Interviewer: The target is a serine aminopeptidase S33 domain-containing protein from Pseudomonadota: MPSERFEFLGDRGQRLAARLDRPDGRPRATALFAHCFTCGKDVLAASRIAGALVGHGFACLRFDFTGLGASEGEFGNAGFSSNVEDLVAAAACLRERGQVPELMIGHSLGGAAVLAAAAHVPEVRAVATIGAPAEVDHVLHQFGAGLEAIERDGSAEVVLAGRTFTISRSFVEDARAHRLPERLARLGRAILVMHAPTDATVGVDNARAIFDAARHPKSFVALDGADHLLSRPADSRYAAAVIAAWAERYLSPAD

The starting nanobody, numbered sequentially along its chain, is: EVQLVESGGGLVQAGDSLRLSCTASGRTLSDYLVAWFRQAPGKEREFVSVIIPDAGYTDYADSVRGRFSISADSAKNTVYLQMNSLKPEDTAVYYCAVNDGSFSLLDDEPPSYQHWGQGTQVTVSS

Designer: Nothing here is measured; all structures and effects on binding are computed predictions.

Interviewer: What do the binder substitutions Gly101His, Ser104Leu and Glu109Asp do in CDR3?

Designer: The variant scores below the starting design. Leucine cannot keep Ser104's hydrogen bond to target Asp64, histidine adds bulk near target Gly40, and aspartate shortens the reach to target Arg5. No reliable complex emerges, so these are only possible causes.

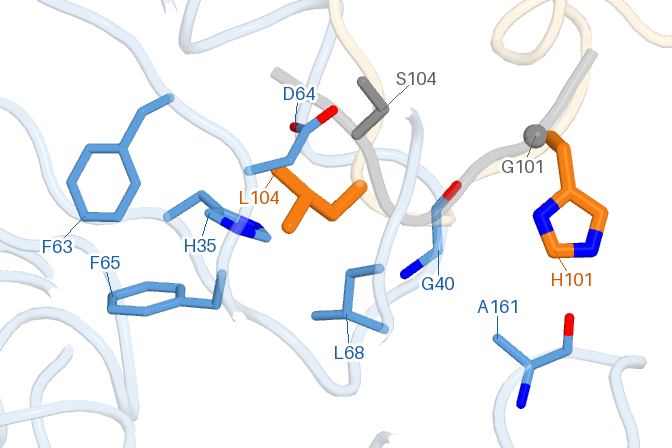
Ser104Leu and Gly101His overlaid on the earlier pose near target Gly40 and Asp64, with old side chains gray, new ones orange and target residues blue. Dashes in these pictures mark polar contacts in a single prediction; the text follows the consensus of the predictions, so the two can differ.

Interviewer: What about Ala55Phe, Phe103Tyr and Asp107Glu?

Designer: Together they are predicted to be damaging, and the binder's placement becomes uncertain. Phe103 sits in a largely nonpolar pocket that includes target Leu68, Leu160 and Phe165, where a hydroxyl may be unwelcome. Asp107 forms salt bridges with target Arg19 and Arg62 and a hydrogen bond with Ser47, a network that a longer acid might strain.

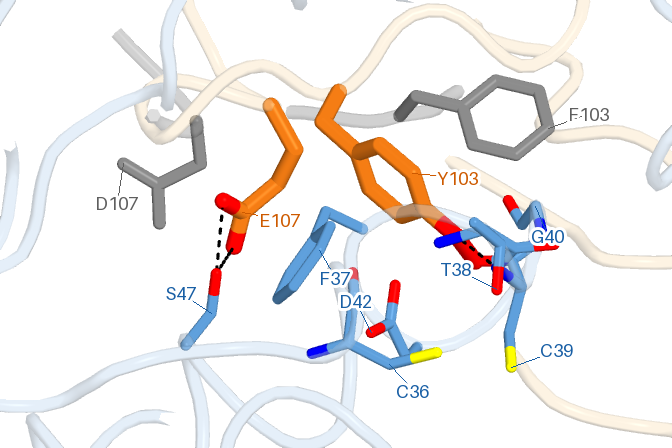
Phe103Tyr and Asp107Glu, with target Phe37, Gly40 and Ser47.

Interviewer: And Leu33Tyr, Ala55Gly and Leu105Ile?

Designer: This set is expected to enhance affinity and becomes the best design so far. In CDR1, Tyr33 keeps leucine's packing against target Val43 and Leu44, adding hydrogen bonds to Ser47 and the Val43 backbone. In CDR2, Gly55 trades contacts with target Pro233 and Arg237 for a backbone hydrogen bond to Arg48. Ile105 retains the backbone bonds to target Arg62 and Asp64. Elsewhere, binder Asp31 gains a salt bridge to target Lys41, while binder Ser102 loses its bond to target Gly40. No single substitution can take the credit.

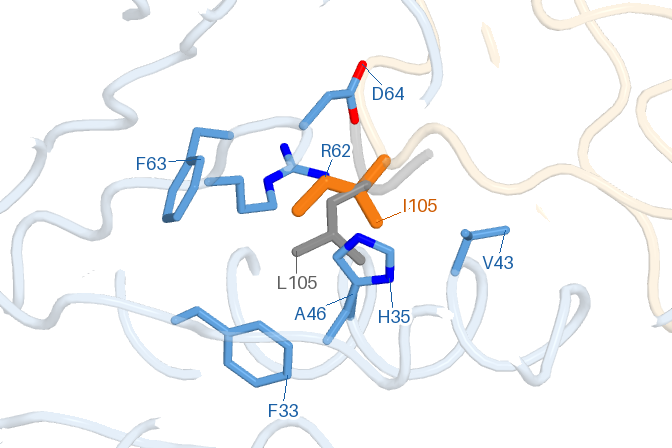
Leu105Ile among target His35, Val43, Arg62 and Phe63.

Interviewer: On that background, how do Asp100Glu and Asp107Gly fare?

Designer: They score below the best design so far, with no dependable pose. Asp100 has no stable target contact, so the likelier cause is Gly107, which removes the carboxylate between target Arg19 and Arg62 and may loosen CDR3.

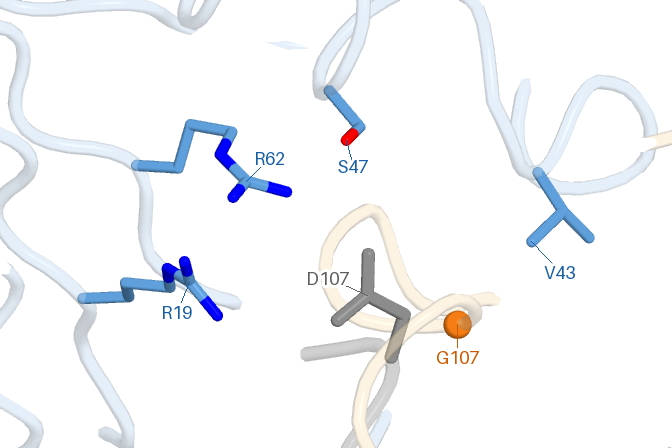
Asp107Gly beside target Arg19, Ser47 and Arg62.

Interviewer: What happens with Tyr32Met, Tyr33Glu and Tyr57Asn?

Designer: They are predicted to be severely damaging. Tyr32 only grazes the target, but Tyr33 covers target Val43 and Leu44, and binder Tyr57 lies against target Met1 and Ser47. The new arrangement is unresolved, though losing three rings and putting a charge by a nonpolar patch could explain the drop.

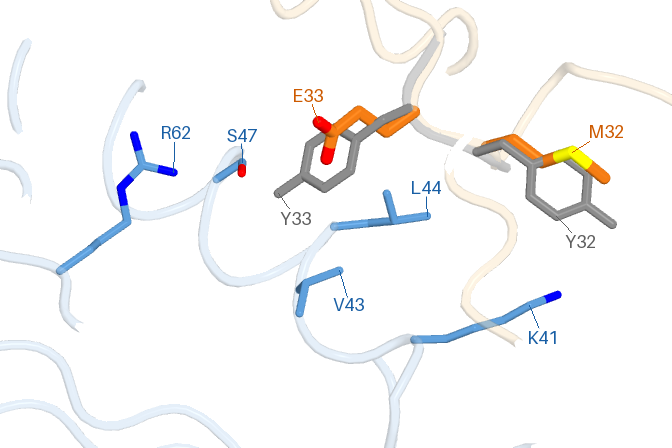
Tyr33Glu and Tyr32Met overlaid on the earlier pose near target Lys41, Val43 and Leu44.

Interviewer: How about Tyr33Phe, Gly56Ser and Glu109Asp?

Designer: That variant scores above the best design so far and replaces it. Phe33 gives up tyrosine's hydrogen bonds but still rests on target Val43, Leu44 and Ser47, suggesting that the hydroxyl is dispensable. Where glycine made little contact, Ser56 hydrogen-bonds to target Arg48 and touches Pro233. Binder Asp54 also gains a salt bridge to that arginine, although Gly55's bond to it and Asp31's salt bridge disappear. Position 109 only brushes target Arg5, before and after. The new CDR2 contacts are a plausible source of the gain, but are not isolated.

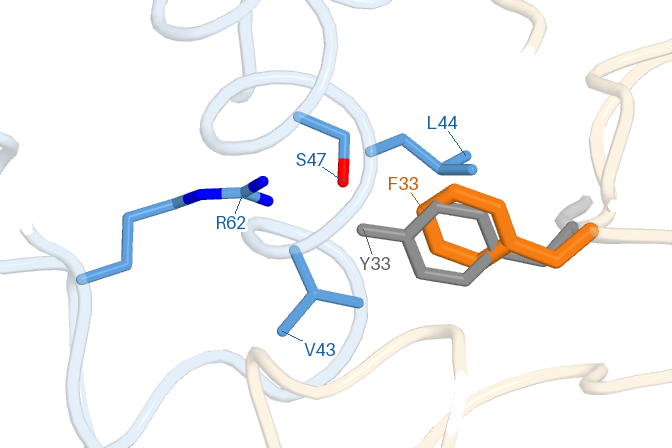
Tyr33Phe against target Val43, Leu44 and Ser47.

Interviewer: What do Asp31Asn, Phe103Lys and Asp107Tyr do from there?

Designer: They are expected to reduce affinity sharply, and no convincing complex appears. Asp31 is now peripheral, but Lys103 would bring a positive charge into the ring's pocket beside target Arg163, while Tyr107 gives up two salt bridges. Either could be costly.

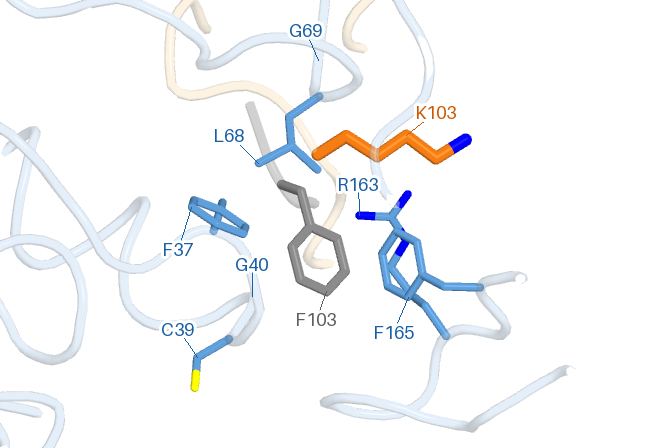
Phe103Lys, with target Leu68, Arg163 and Phe165.

Interviewer: And Asp59Tyr, Ser104Thr and Asp109Glu?

Designer: The variant scores far below the best design so far. In CDR2, Tyr59 exchanges a salt bridge with target Arg19 for packing against Met1, Ser3 and Arg19 and a hydrogen bond to Ser3. Thr104 still bonds to target Asp64, and Glu109 gains a salt bridge with target Arg5. The lost charge pair or threonine's extra methyl may matter, but the contacts do not explain so large a fall.

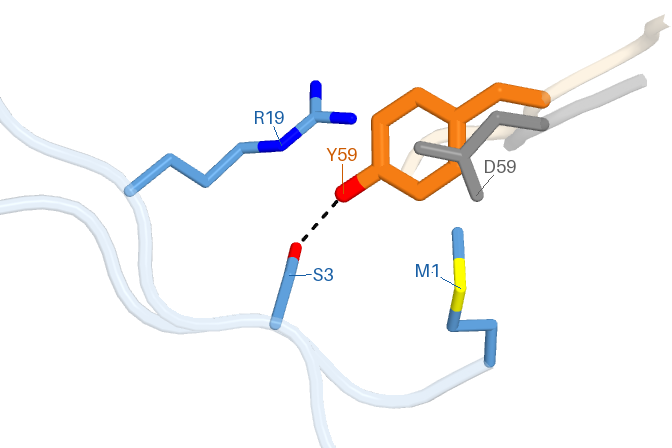
Asp59Tyr near target Met1, Ser3 and Arg19.

Interviewer: What of Asn99Asp, Ser104Gly and Asp107Tyr?

Designer: The combination is predicted to be highly damaging. Asn99 makes no lasting target contact, whereas the other two substitutions remove the groups that engage target Asp64, Arg19 and Arg62. That polar network probably suffers, though there is no trustworthy pose to check.

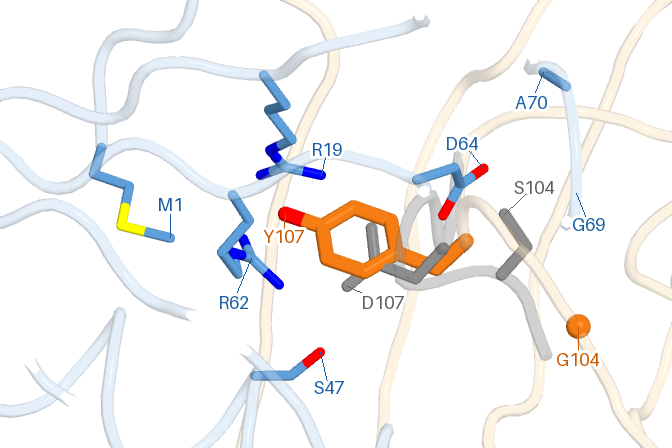
Asp107Tyr and Ser104Gly overlaid on the earlier pose near target Arg19, Arg62 and Asp64.

Interviewer: What if only Asp31Asn and Asp107Tyr are made?

Designer: Affinity is still expected to fall steeply, with the binding mode undefined. Binder Phe103 and Ser104 are intact, and Asp31 merely skims target Leu44. Suspicion therefore falls on Tyr107, a bulky neutral ring replacing a small acid between two target arginines.

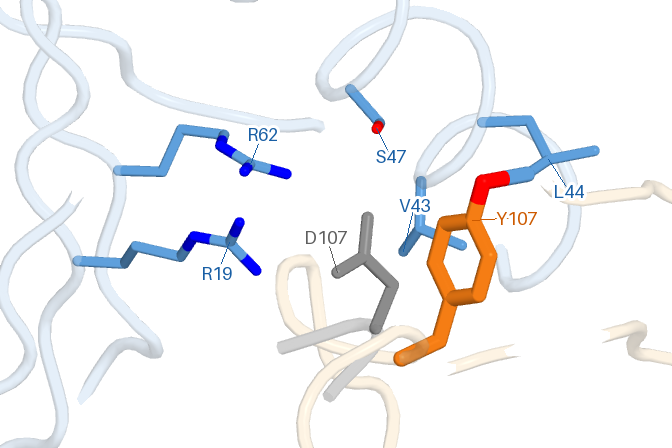
Asp107Tyr, with target Arg19, Ser47 and Arg62.

Interviewer: How do Phe33Tyr, Ile52Leu and Leu106Ser compare?

Designer: They score far below the best design so far and give no settled pose. Tyr33 belonged to an earlier improvement, so the other two are likelier causes. Ile52 fits against target Leu44 and Arg48, where different branching may fit poorly. Serine would shed much of Leu106's packing against target Arg5, Ala17 and Asp64.

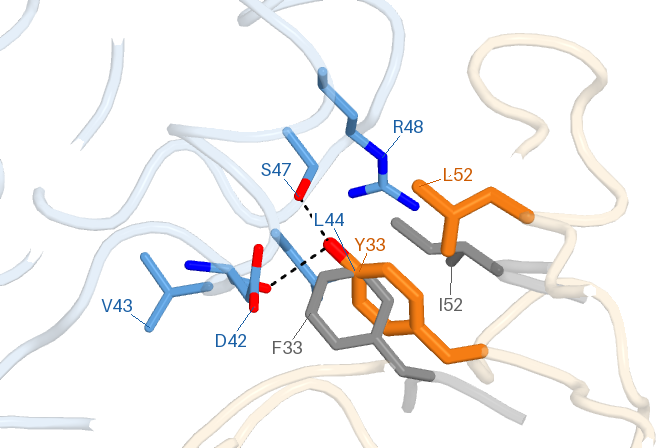
Phe33Tyr and Ile52Leu beside target Val43, Leu44 and Arg48.

Interviewer: What about Ser30Asn and Ile105Thr?

Designer: The pair is predicted to be advantageous, and both are carried forward. Position 30, in CDR1, has no steady target contact in either form. Thr105 loses isoleucine's packing against target Val43 and Phe63 but stays against His35 and Arg62. It adds hydrogen bonds to target Asp64 and the Phe63 backbone, and its own backbone bonds to both Arg62 and Asp64. Threonine keeps the branched shape while offering a hydroxyl to this polar strand, which probably explains the gain.

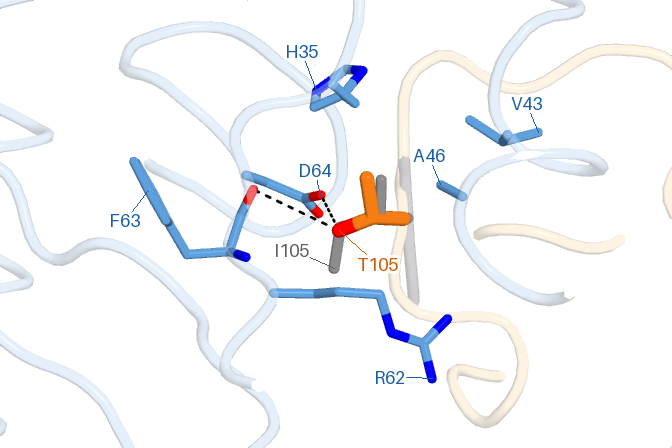
Ile105Thr among target His35, Arg62, Phe63 and Asp64.

Interviewer: From that design, what follows from Asp31Asn, Thr105Ile and Asp107Tyr?

Designer: A large reduction in affinity is expected. Tyr107 has no stable target contact, so aspartate's salt bridges and hydrogen bond go unreplaced. Ile105 loses the hydroxyl's bonds and shifts toward target Ala18 and Arg19, while binder Ser56 loses its bond to target Arg48. Asn31 stays marginal. The disruption seems to spread beyond CDR3.

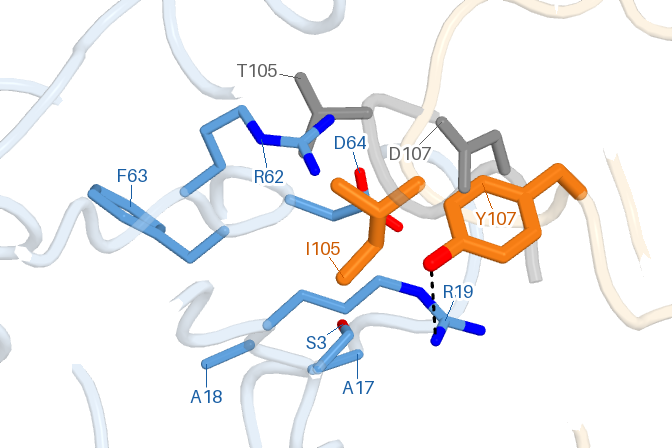
Thr105Ile and Asp107Tyr, with target Ala18, Arg19, Arg62 and Asp64.

Interviewer: And Asp54Ser, Phe103Ile and Asp107Ser?

Designer: These score far below the best design so far, and the binder cannot be placed reliably. The serines remove the charges paired with target Arg48, Arg19 and Arg62. Isoleucine keeps position 103 hydrophobic but may not fill the pocket as a flat ring does. Their shares of the loss cannot be separated.

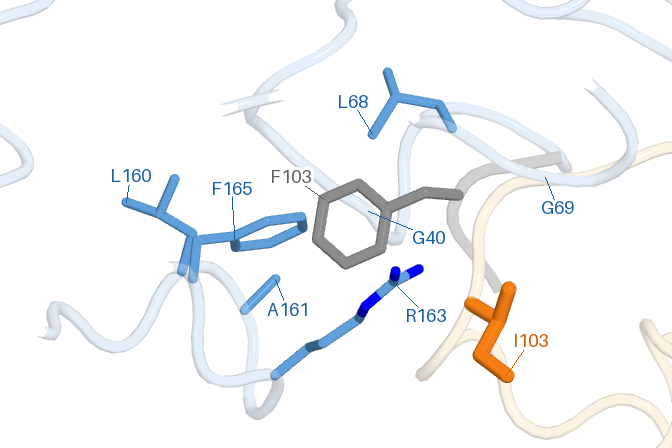
Phe103Ile overlaid on the earlier pose near target Leu68, Leu160 and Phe165.

Interviewer: What do Phe103Gly, Ser104Thr and Thr105Phe do?

Designer: They are predicted to be very damaging. Glycine would vacate Phe103's pocket, and Phe105 would put a large ring where threonine bonds to target Phe63 and Asp64. Thr104 kept serine's hydrogen bond earlier, though also in a poor variant. Without a credible pose, a cavity and crowding remain inferences.

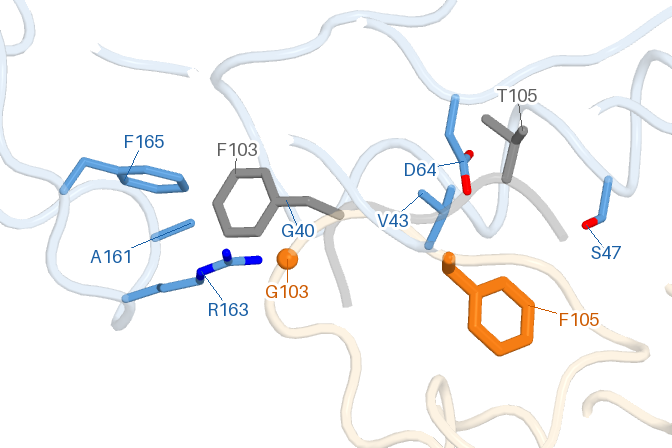
Phe103Gly and Thr105Phe overlaid on the earlier pose near target Val43, Asp64 and Phe165.

Interviewer: How about Ser102Asp, Thr105Ile and Asp107Tyr?

Designer: This variant is expected to reduce affinity greatly, and its geometry is unclear. Ser102 lightly touches target Gly40 and Val43, which offer an acid no charged partner. The other two substitutions again remove the hydroxyl and carboxylate that hold CDR3 to the target's strands, probably the larger cost.

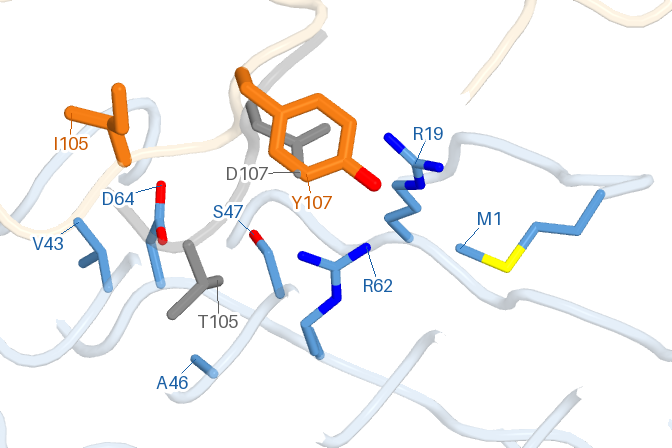
Thr105Ile and Asp107Tyr overlaid on the earlier pose near target Arg19, Arg62 and Asp64.

Interviewer: And Ser56Val, Ser102Val and Leu106Ile?

Designer: They score far below the best design so far. Val56 loses serine's hydrogen bond to target Arg48, while Val102 remains at the fringe. Ile106 contacts target Gly69 and Ala70 instead of leucine's patch of Arg5, Ala17, Ala18, Arg19 and Asp64. That suggests CDR3 sits differently, despite the modest chemical changes.

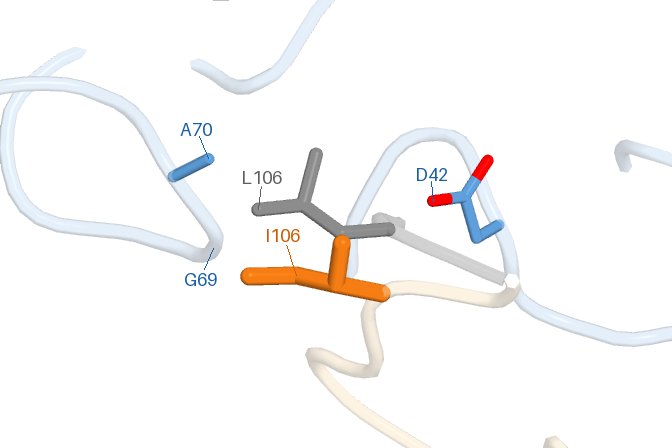
Leu106Ile near target Gly69 and Ala70, with the old binder overlaid on the new pose.

Interviewer: Which design is best overall?

Designer: The one carrying Ser30Asn, Leu33Phe, Ala55Gly, Gly56Ser, Leu105Thr and Glu109Asp. It scores far above the start, with moderate confidence in its predicted interface.

Its sequence is: EVQLVESGGGLVQAGDSLRLSCTASGRTLNDYFVAWFRQAPGKEREFVSVIIPDGSYTDYADSVRGRFSISADSAKNTVYLQMNSLKPEDTAVYYCAVNDGSFSTLDDDPPSYQHWGQGTQVTVSS

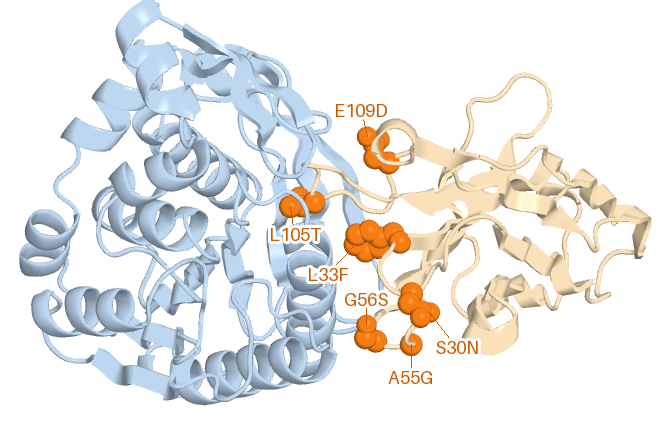
The whole final complex, with the target pale blue, the binder pale orange and side chains that differ from the start as orange spheres.

Interviewer: So what does this target want from a binder?

Designer: The predictions favor an interface built around CDR3. Phe103 supplies a plain aromatic ring for the pocket of target Leu68, Leu160 and Phe165. Ser104 and Thr105 offer small hydroxyl side chains to target Asp64, and Leu106 covers the neighboring strands. Asp107 provides a short acid between target Arg19 and Arg62, while binder Asp54, Asp59, Asp108 and Asp109 pair with the target's Arg48, Arg19 and Arg5. Along the target helix from Val43 to Arg48, they favor an aromatic residue at binder position 33, isoleucine at 52 and a small hydrogen-bonding residue at 56.

They disfavor removing the acids that face arginines, putting a charge at 33 or 103, and adding bulk at 104 or a ring at 105. Every variant that replaces Phe103 or Asp107 scores lower, although each also carries other substitutions, so the needs of individual positions remain inferences.